Reading a nanobody interface with Glaesserella parasuis single-stranded DNA-binding protein

The starting design is a nanobody modelled against a helix and a neighbouring strand of the single-stranded DNA-binding protein from Glaesserella parasuis. All structures and binding effects described here are computed predictions, not laboratory measurements.

Target sequence: MSSLNEVRIIGYVGQDPELRSTPNGDLVCNFSVATSEEWTDKISGEKMKHTEWHRVVLFRGLAEVAKNFLRKGSQVFVSGKLKTNKWTDANGIERAIVQIQGDNLILLGGNQSREPVSIQPQNASDVPDSDIPF

Starting nanobody: QVQLVESGGGLVQAGGSLRLSCAASGFTSQYLVMYWYRQAPGKEREWVAAIDVNIGRLRYADSVKGRFTISRDNAKNTVYLQMNSLKPEDTAVYYCNVVNTVLTPSDRDYWGQGTQVTVSA

Here is the predicted structure of the unmutated complex.
Amino acid sequence: MSSLNEVRIIGYVGQDPELRSTPNGDLVCNFSVATSEEWTDKISGEKMKHTEWHRVVLFRGLAEVAKNFLRKGSQVFVSGKLKTNKWTDANGIERAIVQIQGDNLILLGGNQSREPVSIQPQNASDVPDSDIPF
Amino acid sequence: QVQLVESGGGLVQAGGSLRLSCAASGFTSQYLVMYWYRQAPGKEREWVAAIDVNIGRLRYADSVKGRFTISRDNAKNTVYLQMNSLKPEDTAVYYCNVVNTVLTPSDRDYWGQGTQVTVSA
């Protein structure tokens, strides 16, 4: 049997990545990436923009690279797969979010310039980042 | 076949300098991050310096900023660690490490055998 699960994005990091350890001692790094689409509204003629926030998780060597080289506003290429992370919270409630588990990371830009991104990254999830186990 | 060979370790008095080299071969991508790590006896391994090979961006651990300098010779595919103002707490085995950031599922993490640096008081 075969299938394909693949995501590729180029975007801007929303906040400084945080490095953590899994219970098994593996390094893990989480951050958000903003991608944007622009278009002209056919009726009003106005320029429109939509920003989509992606949760990225990296492990082991890629996690350390991301922690050391990425900051808020860094431009990055990430490719990987969609993965649902599930856990039971402190109240016994089952939670799930979808993350991009990164398999490839390209650090973009020469000298790092700080591009303005939204003040807070926004994901469509109602789960705070601090409640996500990794 | 990827190979990493460190050299340049040794015994030096406090305040002295050493230059470590890591000769790298067998890589087919420029999407690499090259690290120097160190591990003192009984301590966890820690990174001290890193270079993003693609764009030349450098990073240092706080404990070595201003004393250590990482550099790369693209013609020889060799990474250097210039260690100045050495202290006894810099005594460790120093490892060259390469992270290949664009290979999947084998995001390969390559390590040299290490070179001993001993700083006497």

Residues are numbered sequentially along each chain, not by an antibody scheme. On the helix side, binder V33, Y35 and V99 surround target V65, while binder V33 and much of CDR2 gather around target F69. Binder Y35, W47 and R59 meet target N68. On the strand side, binder T101, V102 and L103 in CDR3 run alongside target N104 to I106. Each round makes one or more swaps in the best design so far.

What does N54H do in CDR2? Prediction: affinity is essentially unchanged. Asparagine and histidine both only graze target L107, so the ring adds little to the interface. The starting design stays.

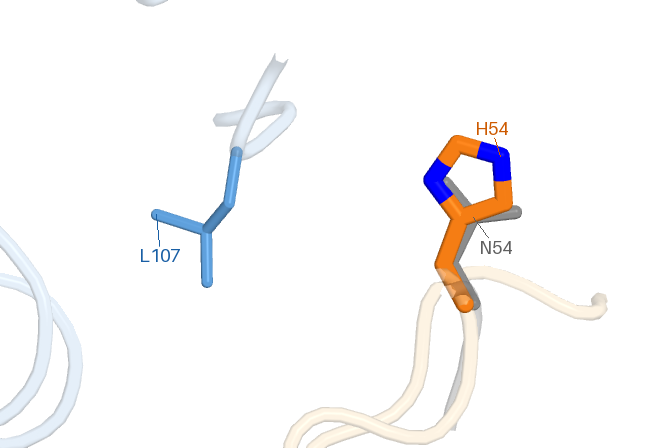
N54H beside target L107, with the old side chain in gray, the new one in orange and target residues in blue. Here and below, any dashes link polar atoms that lie close in one sampled model; only those that persist from model to model count as bonds in the text.

How does the binder respond to two tyrosines, R57Y/V102Y? Prediction: the pair impairs binding. Binder R57 had rested on target F69 and hydrogen-bonded to the backbone of target G109, while binder V102 lay against target I106. The variant cannot be placed reliably. Either ring may be awkward to accommodate, and neither is kept.

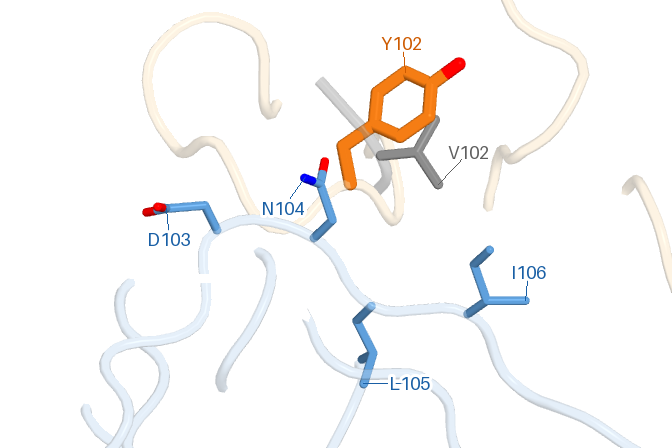
V102Y overlaid on the earlier pose, near target D103, N104, L105 and I106.

Does lengthening an acidic side chain in CDR3, D107E, matter? Prediction: binding is about the same. Neither residue makes lasting contact with the target, and the charge is conserved. The swap is set aside.

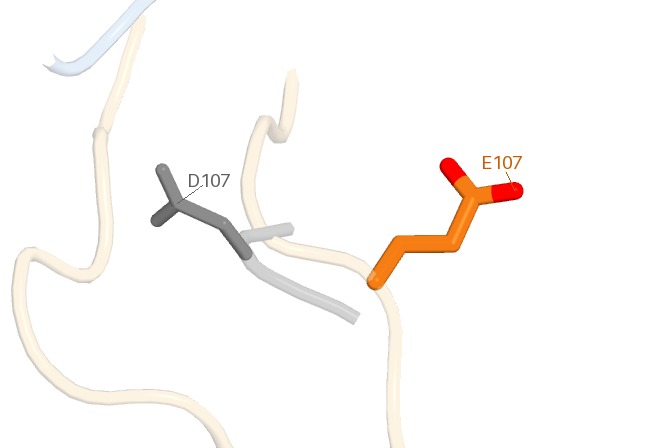
D107E, with the old binder overlaid on the new pose and no target residue close enough to draw.

What follows from V99Y in CDR3? Prediction: the swap stabilizes the complex. Valine touched target G61 and V65. Tyrosine keeps both, reaches target L62 and hydrogen-bonds to its backbone. Elsewhere, binder W47 gains a hydrogen bond to target N68, and binder R59 gains one to the backbone of target F69. Glycine has no side chain, so target G61 plausibly leaves room for a broad ring to lie on the helix. Y99 is carried forward.

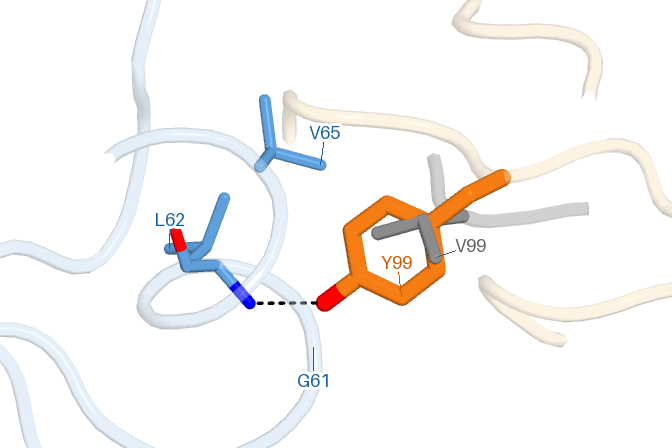
V99Y with target G61, L62 and V65.

What about T101I, further along the same loop? Prediction: affinity is far lower. Binder T101 nestled against target L62, V65 and L105, holding the backbone of L105 through both its own backbone and its side chain. With isoleucine, no dependable pose emerges. Losing the hydroxyl and adding bulk probably upsets this pairing with the strand, and T101 stays.

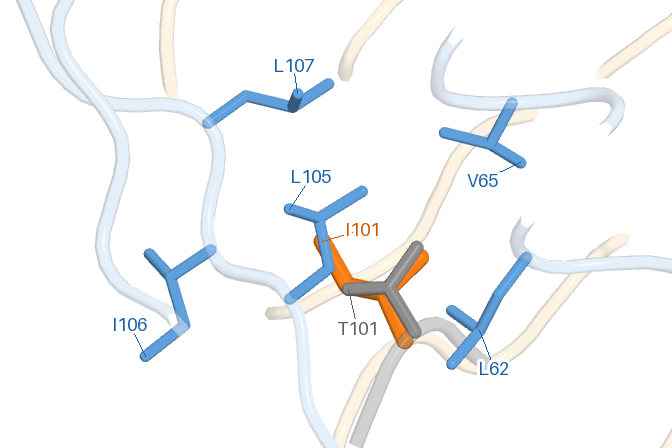
T101I overlaid on the earlier pose, among target L62, V65 and L105 to L107.

How does D52W/Y99V fare? Prediction: a loss in binding. Binder D52 touched target F69 and L107, and tryptophan extends that reach to target V65, L105 and I106. However, binder V99 gives up target L62, binder T101 loses its packing on target V65 and L105, and binder R57 loses a hydrogen bond. Undoing the earlier gain could explain the result, so tryptophan cannot be judged alone. Both swaps are dropped.

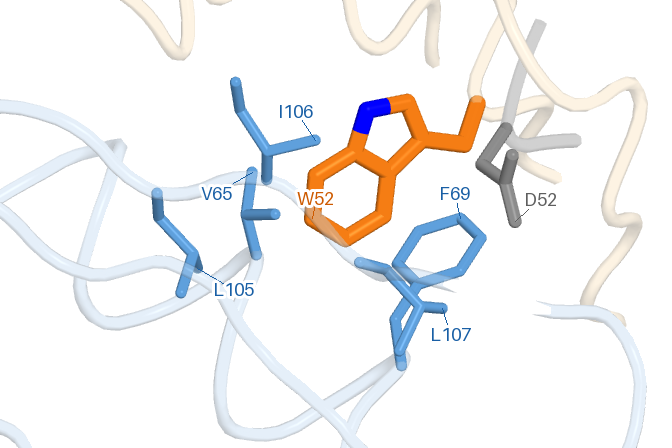
D52W with target V65, F69 and L105 to L107.

What happens with Y35W/I51M? Prediction: affinity is higher. In the best design so far, binder Y35 offered a hydrogen bond to target N68, whereas tryptophan spreads across target E64, V65, N68 and F69. Binder position 51 only brushes target F69 with either residue. Binder I55 also settles onto target L107 and L108, although binder W47 and R57 each lose a hydrogen bond. Broader cover of the helix is a tempting explanation, but this round cannot divide the credit. Both swaps are carried forward.

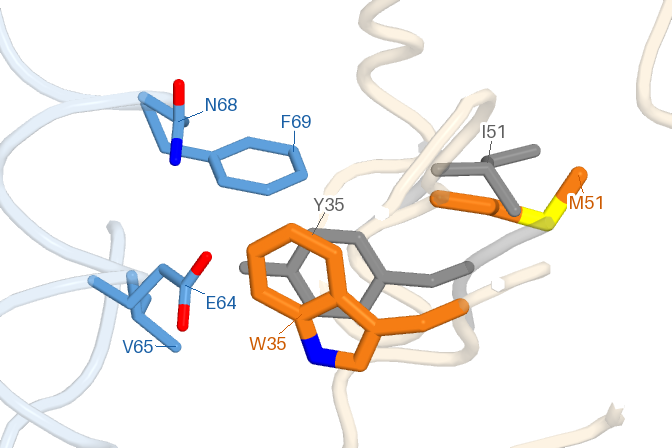
Y35W/I51M with target E64, V65, N68 and F69.

Where does V33K/L103Y lead? Prediction: the complex is strongly destabilized. Binder V33 sat against target V65 and F69, while binder L103 touched target D103 and made a backbone hydrogen bond to target N104. The variant has no trustworthy placement. Burying a long, charged lysine in a nonpolar patch is a likely cost, though the tyrosine may contribute. Neither is kept.

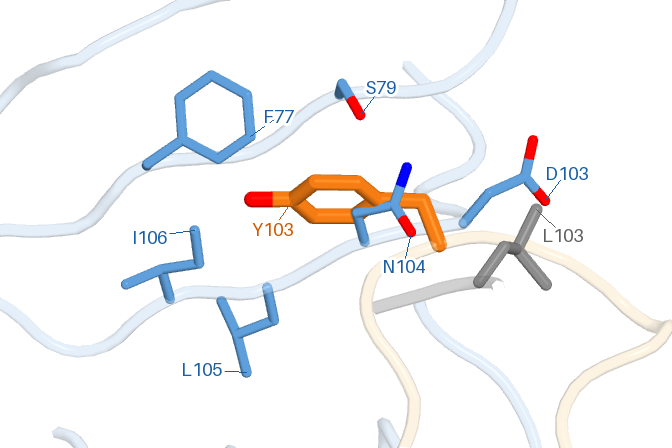
L103Y overlaid on the earlier pose, near target F77, S79 and D103 to I106.

What is the effect of R59K/Y99F? Prediction: no clear change in affinity. Binder K59 still lies on target N68 and F69, near the like-charged target R71, but lacks arginine's hydrogen bond to the N68 backbone. Binder F99 covers target G61, L62 and V65 without tyrosine's hydrogen bond. This suggests that the ring matters more than the hydroxyl at position 99. R59 and Y99 remain.

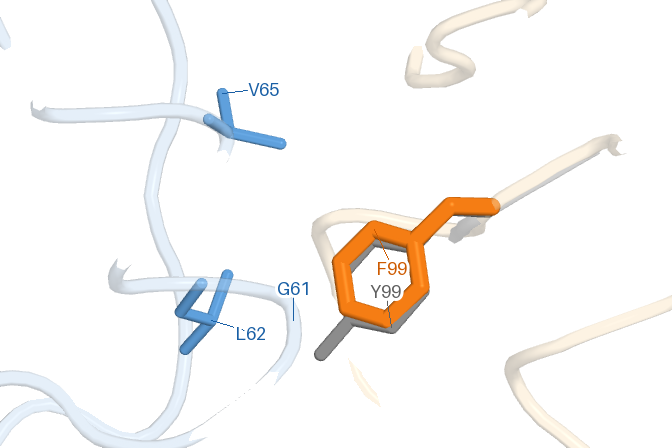
Y99F with target G61, L62 and V65.

How does V33T/N54A compare? Prediction: a large loss in binding. Binder T33 still meets target V65 and F69, but brings a hydroxyl to that greasy surface. Binder N54 by now hydrogen-bonds to the backbone of target L107, whereas alanine merely skims target Q120. The pose shifts, taking away the packing of binder R59 on target N68 and of binder T101 on target L105. Either the added polarity or the missing bond could be responsible, and both swaps are discarded.

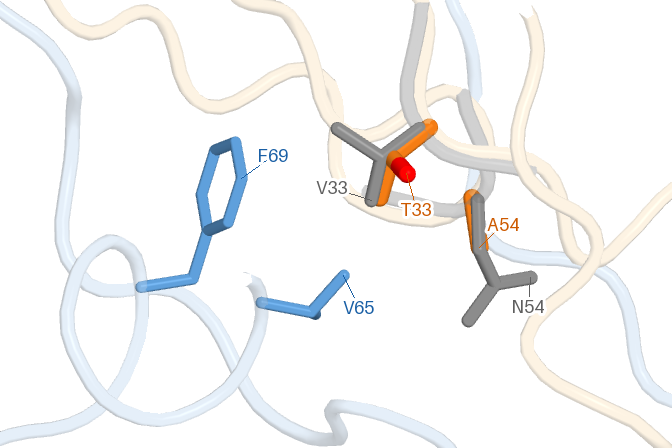
V33T/N54A near target V65 and F69, with the old binder overlaid on the new pose.

What comes of M51V/R57L in CDR2? Prediction: the pair improves binding. Binder position 51 remains at the fringe of target F69, and binder L57 takes over arginine's contact with that ring. Leucine may suit an aromatic surface better, and it removes a positive charge from the vicinity of target R71. Still, the contacts do not clearly explain the gain, since none is added and binder T101 loses some packing. Both swaps are carried forward.

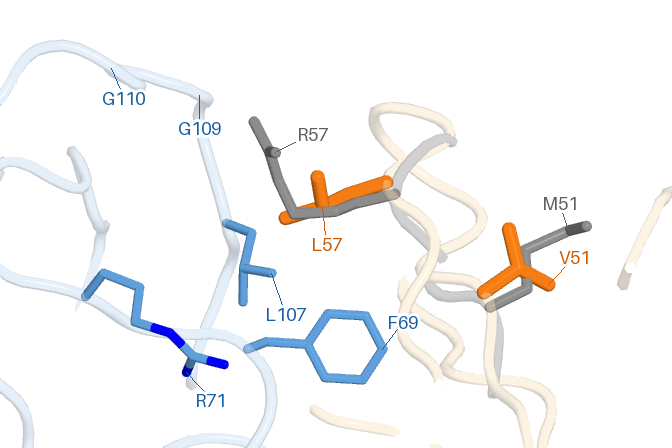
M51V/R57L with target F69, R71, L107, G109 and G110.

And R59I/T101L? Prediction: the variant is far inferior by the score. Binder R59 hydrogen-bonded to the backbone of target N68 and F69, and the hydroxyl of binder T101 to that of target L105. Neither new side chain can do this, and the binder's position becomes uncertain. Given T101I, losing threonine may be enough to account for the result, which leaves the effect of R59I unresolved. The pair is dropped.

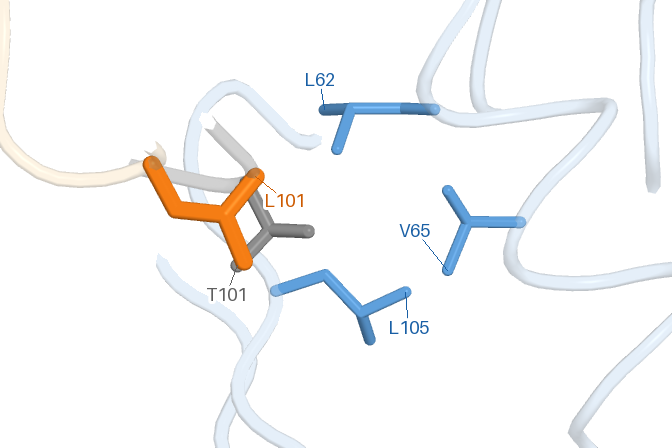
T101L overlaid on the earlier pose, near target L62, V65 and L105.

What does a proline in CDR2, L58P, do? Prediction: affinity holds level. Neither residue engages the target steadily, and a new contact between binder I55 and target G109 brings no evident benefit. L58 stays.

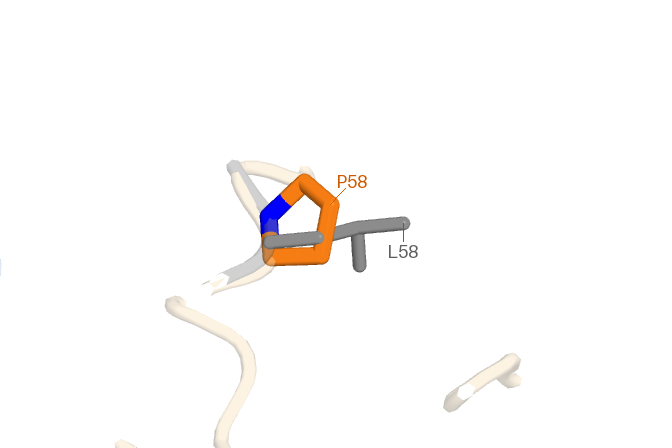
L58P, with no target residue close enough to draw.

How do two polar swaps, Y31E/L103Q, play out? Prediction: neither a gain nor a loss. Binder E31 leans on target I106 as tyrosine did. Binder Q103 keeps the contact with target D103 and the backbone hydrogen bond to target N104. These contacts seem not to need a hydrophobic side chain. The best design so far is unchanged.

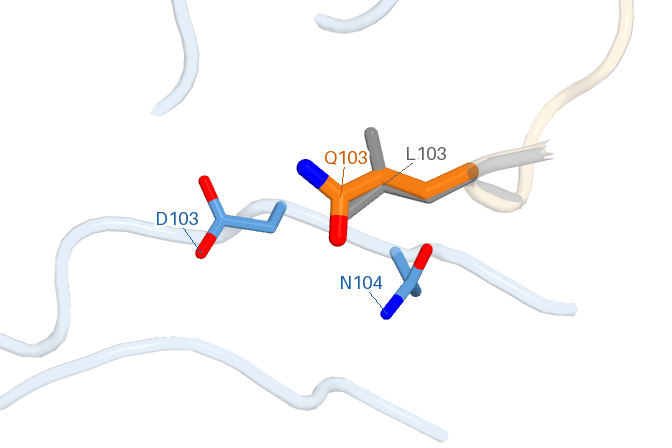
L103Q with target D103 and N104.

Does moving a side-chain branch, L103I, make a difference? Prediction: binding is much the same. Isoleucine preserves leucine's contacts with target D103 and N104, as might be expected where the hydrogen bond involves backbone. Binder R108 loses touch with target L62 at no apparent cost. L103 is retained.

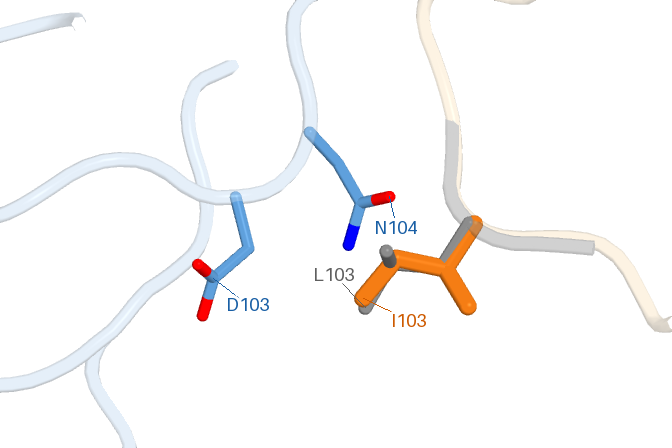
L103I with target D103 and N104.

What results from Q30R/W35Y? Prediction: affinity is comparable. Binder position 30 has no stable target contact with either residue. Binder Y35 trades tryptophan's broad cover of the helix for its earlier hydrogen bond to target N68. Both aromatics therefore seem workable, which cautions against crediting the Y35W/I51M gain to tryptophan alone. Q30 and W35 stay.

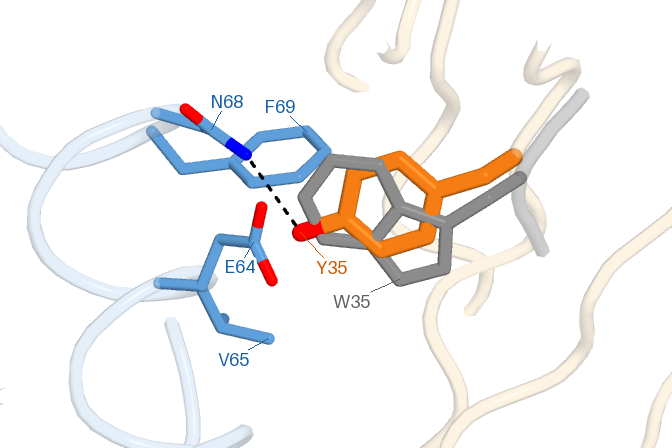
W35Y with target E64, V65, N68 and F69.

What does V51Y/I55R bring? Prediction: affinity is lower. Binder Y51 still hardly reaches target F69. Binder R55 keeps isoleucine's contacts with target L107 and L108 and adds hydrogen bonds to the backbone of target L108 and G110, while CDR3 gains some packing. However, binder W35 loses target F69, and binder D52 and N54 both lose their hold on target L107. The new contacts may come at the expense of more useful ones, and neither swap is kept.

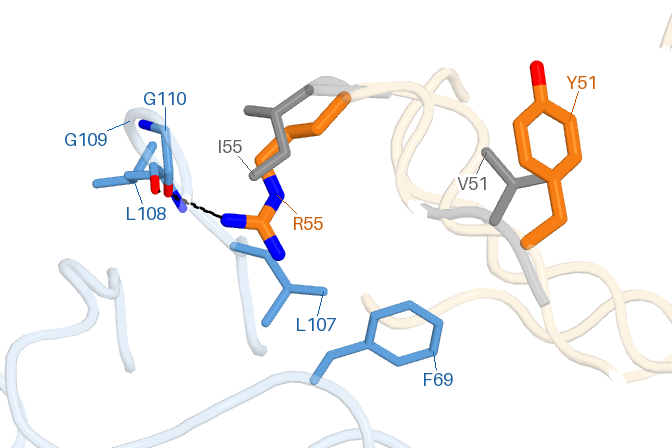
V51Y/I55R with target F69 and L107 to G110.

The best design overall carries Y35W/I51V/R57L/V99Y relative to the start. Its predicted affinity is far higher, and its interface is modelled with confidence.

Final nanobody: QVQLVESGGGLVQAGGSLRLSCAASGFTSQYLVMWWYRQAPGKEREWVAAVDVNIGLLRYADSVKGRFTISRDNAKNTVYLQMNSLKPEDTAVYYCNVYNTVLTPSDRDYWGQGTQVTVSA

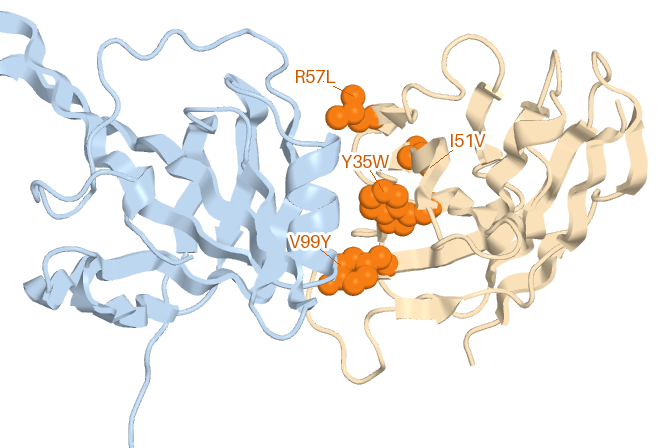
The whole final complex, with the target in pale blue, the binder in pale orange and side chains that differ from the start as orange spheres.

Against this target, the predictions favor a binder that covers the helix with nonpolar surface and hydrogen-bonds to the backbone of the adjacent strand. The clearest preference is an aromatic ring at binder position 99, over target G61, L62 and V65. Around target V65, N68 and F69, the favored binder has valine at 33, tryptophan or tyrosine at 35, and arginine or lysine at 59. Leucine at 57 is favored together with valine at 51. Along the strand, the predictions favor threonine at binder position 101 to hold target L105, and asparagine at 54 may help hold target L107.

Binder positions 30, 31, 58 and 107 appear tolerant of the swaps tried, and 103 accepts leucine, isoleucine or glutamine. The main thing to avoid is a larger, purely nonpolar side chain at binder position 101. Polar or charged residues at 33, tyrosines at 57 and 102, and V51Y/I55R are also disfavored, although that evidence comes only from paired swaps.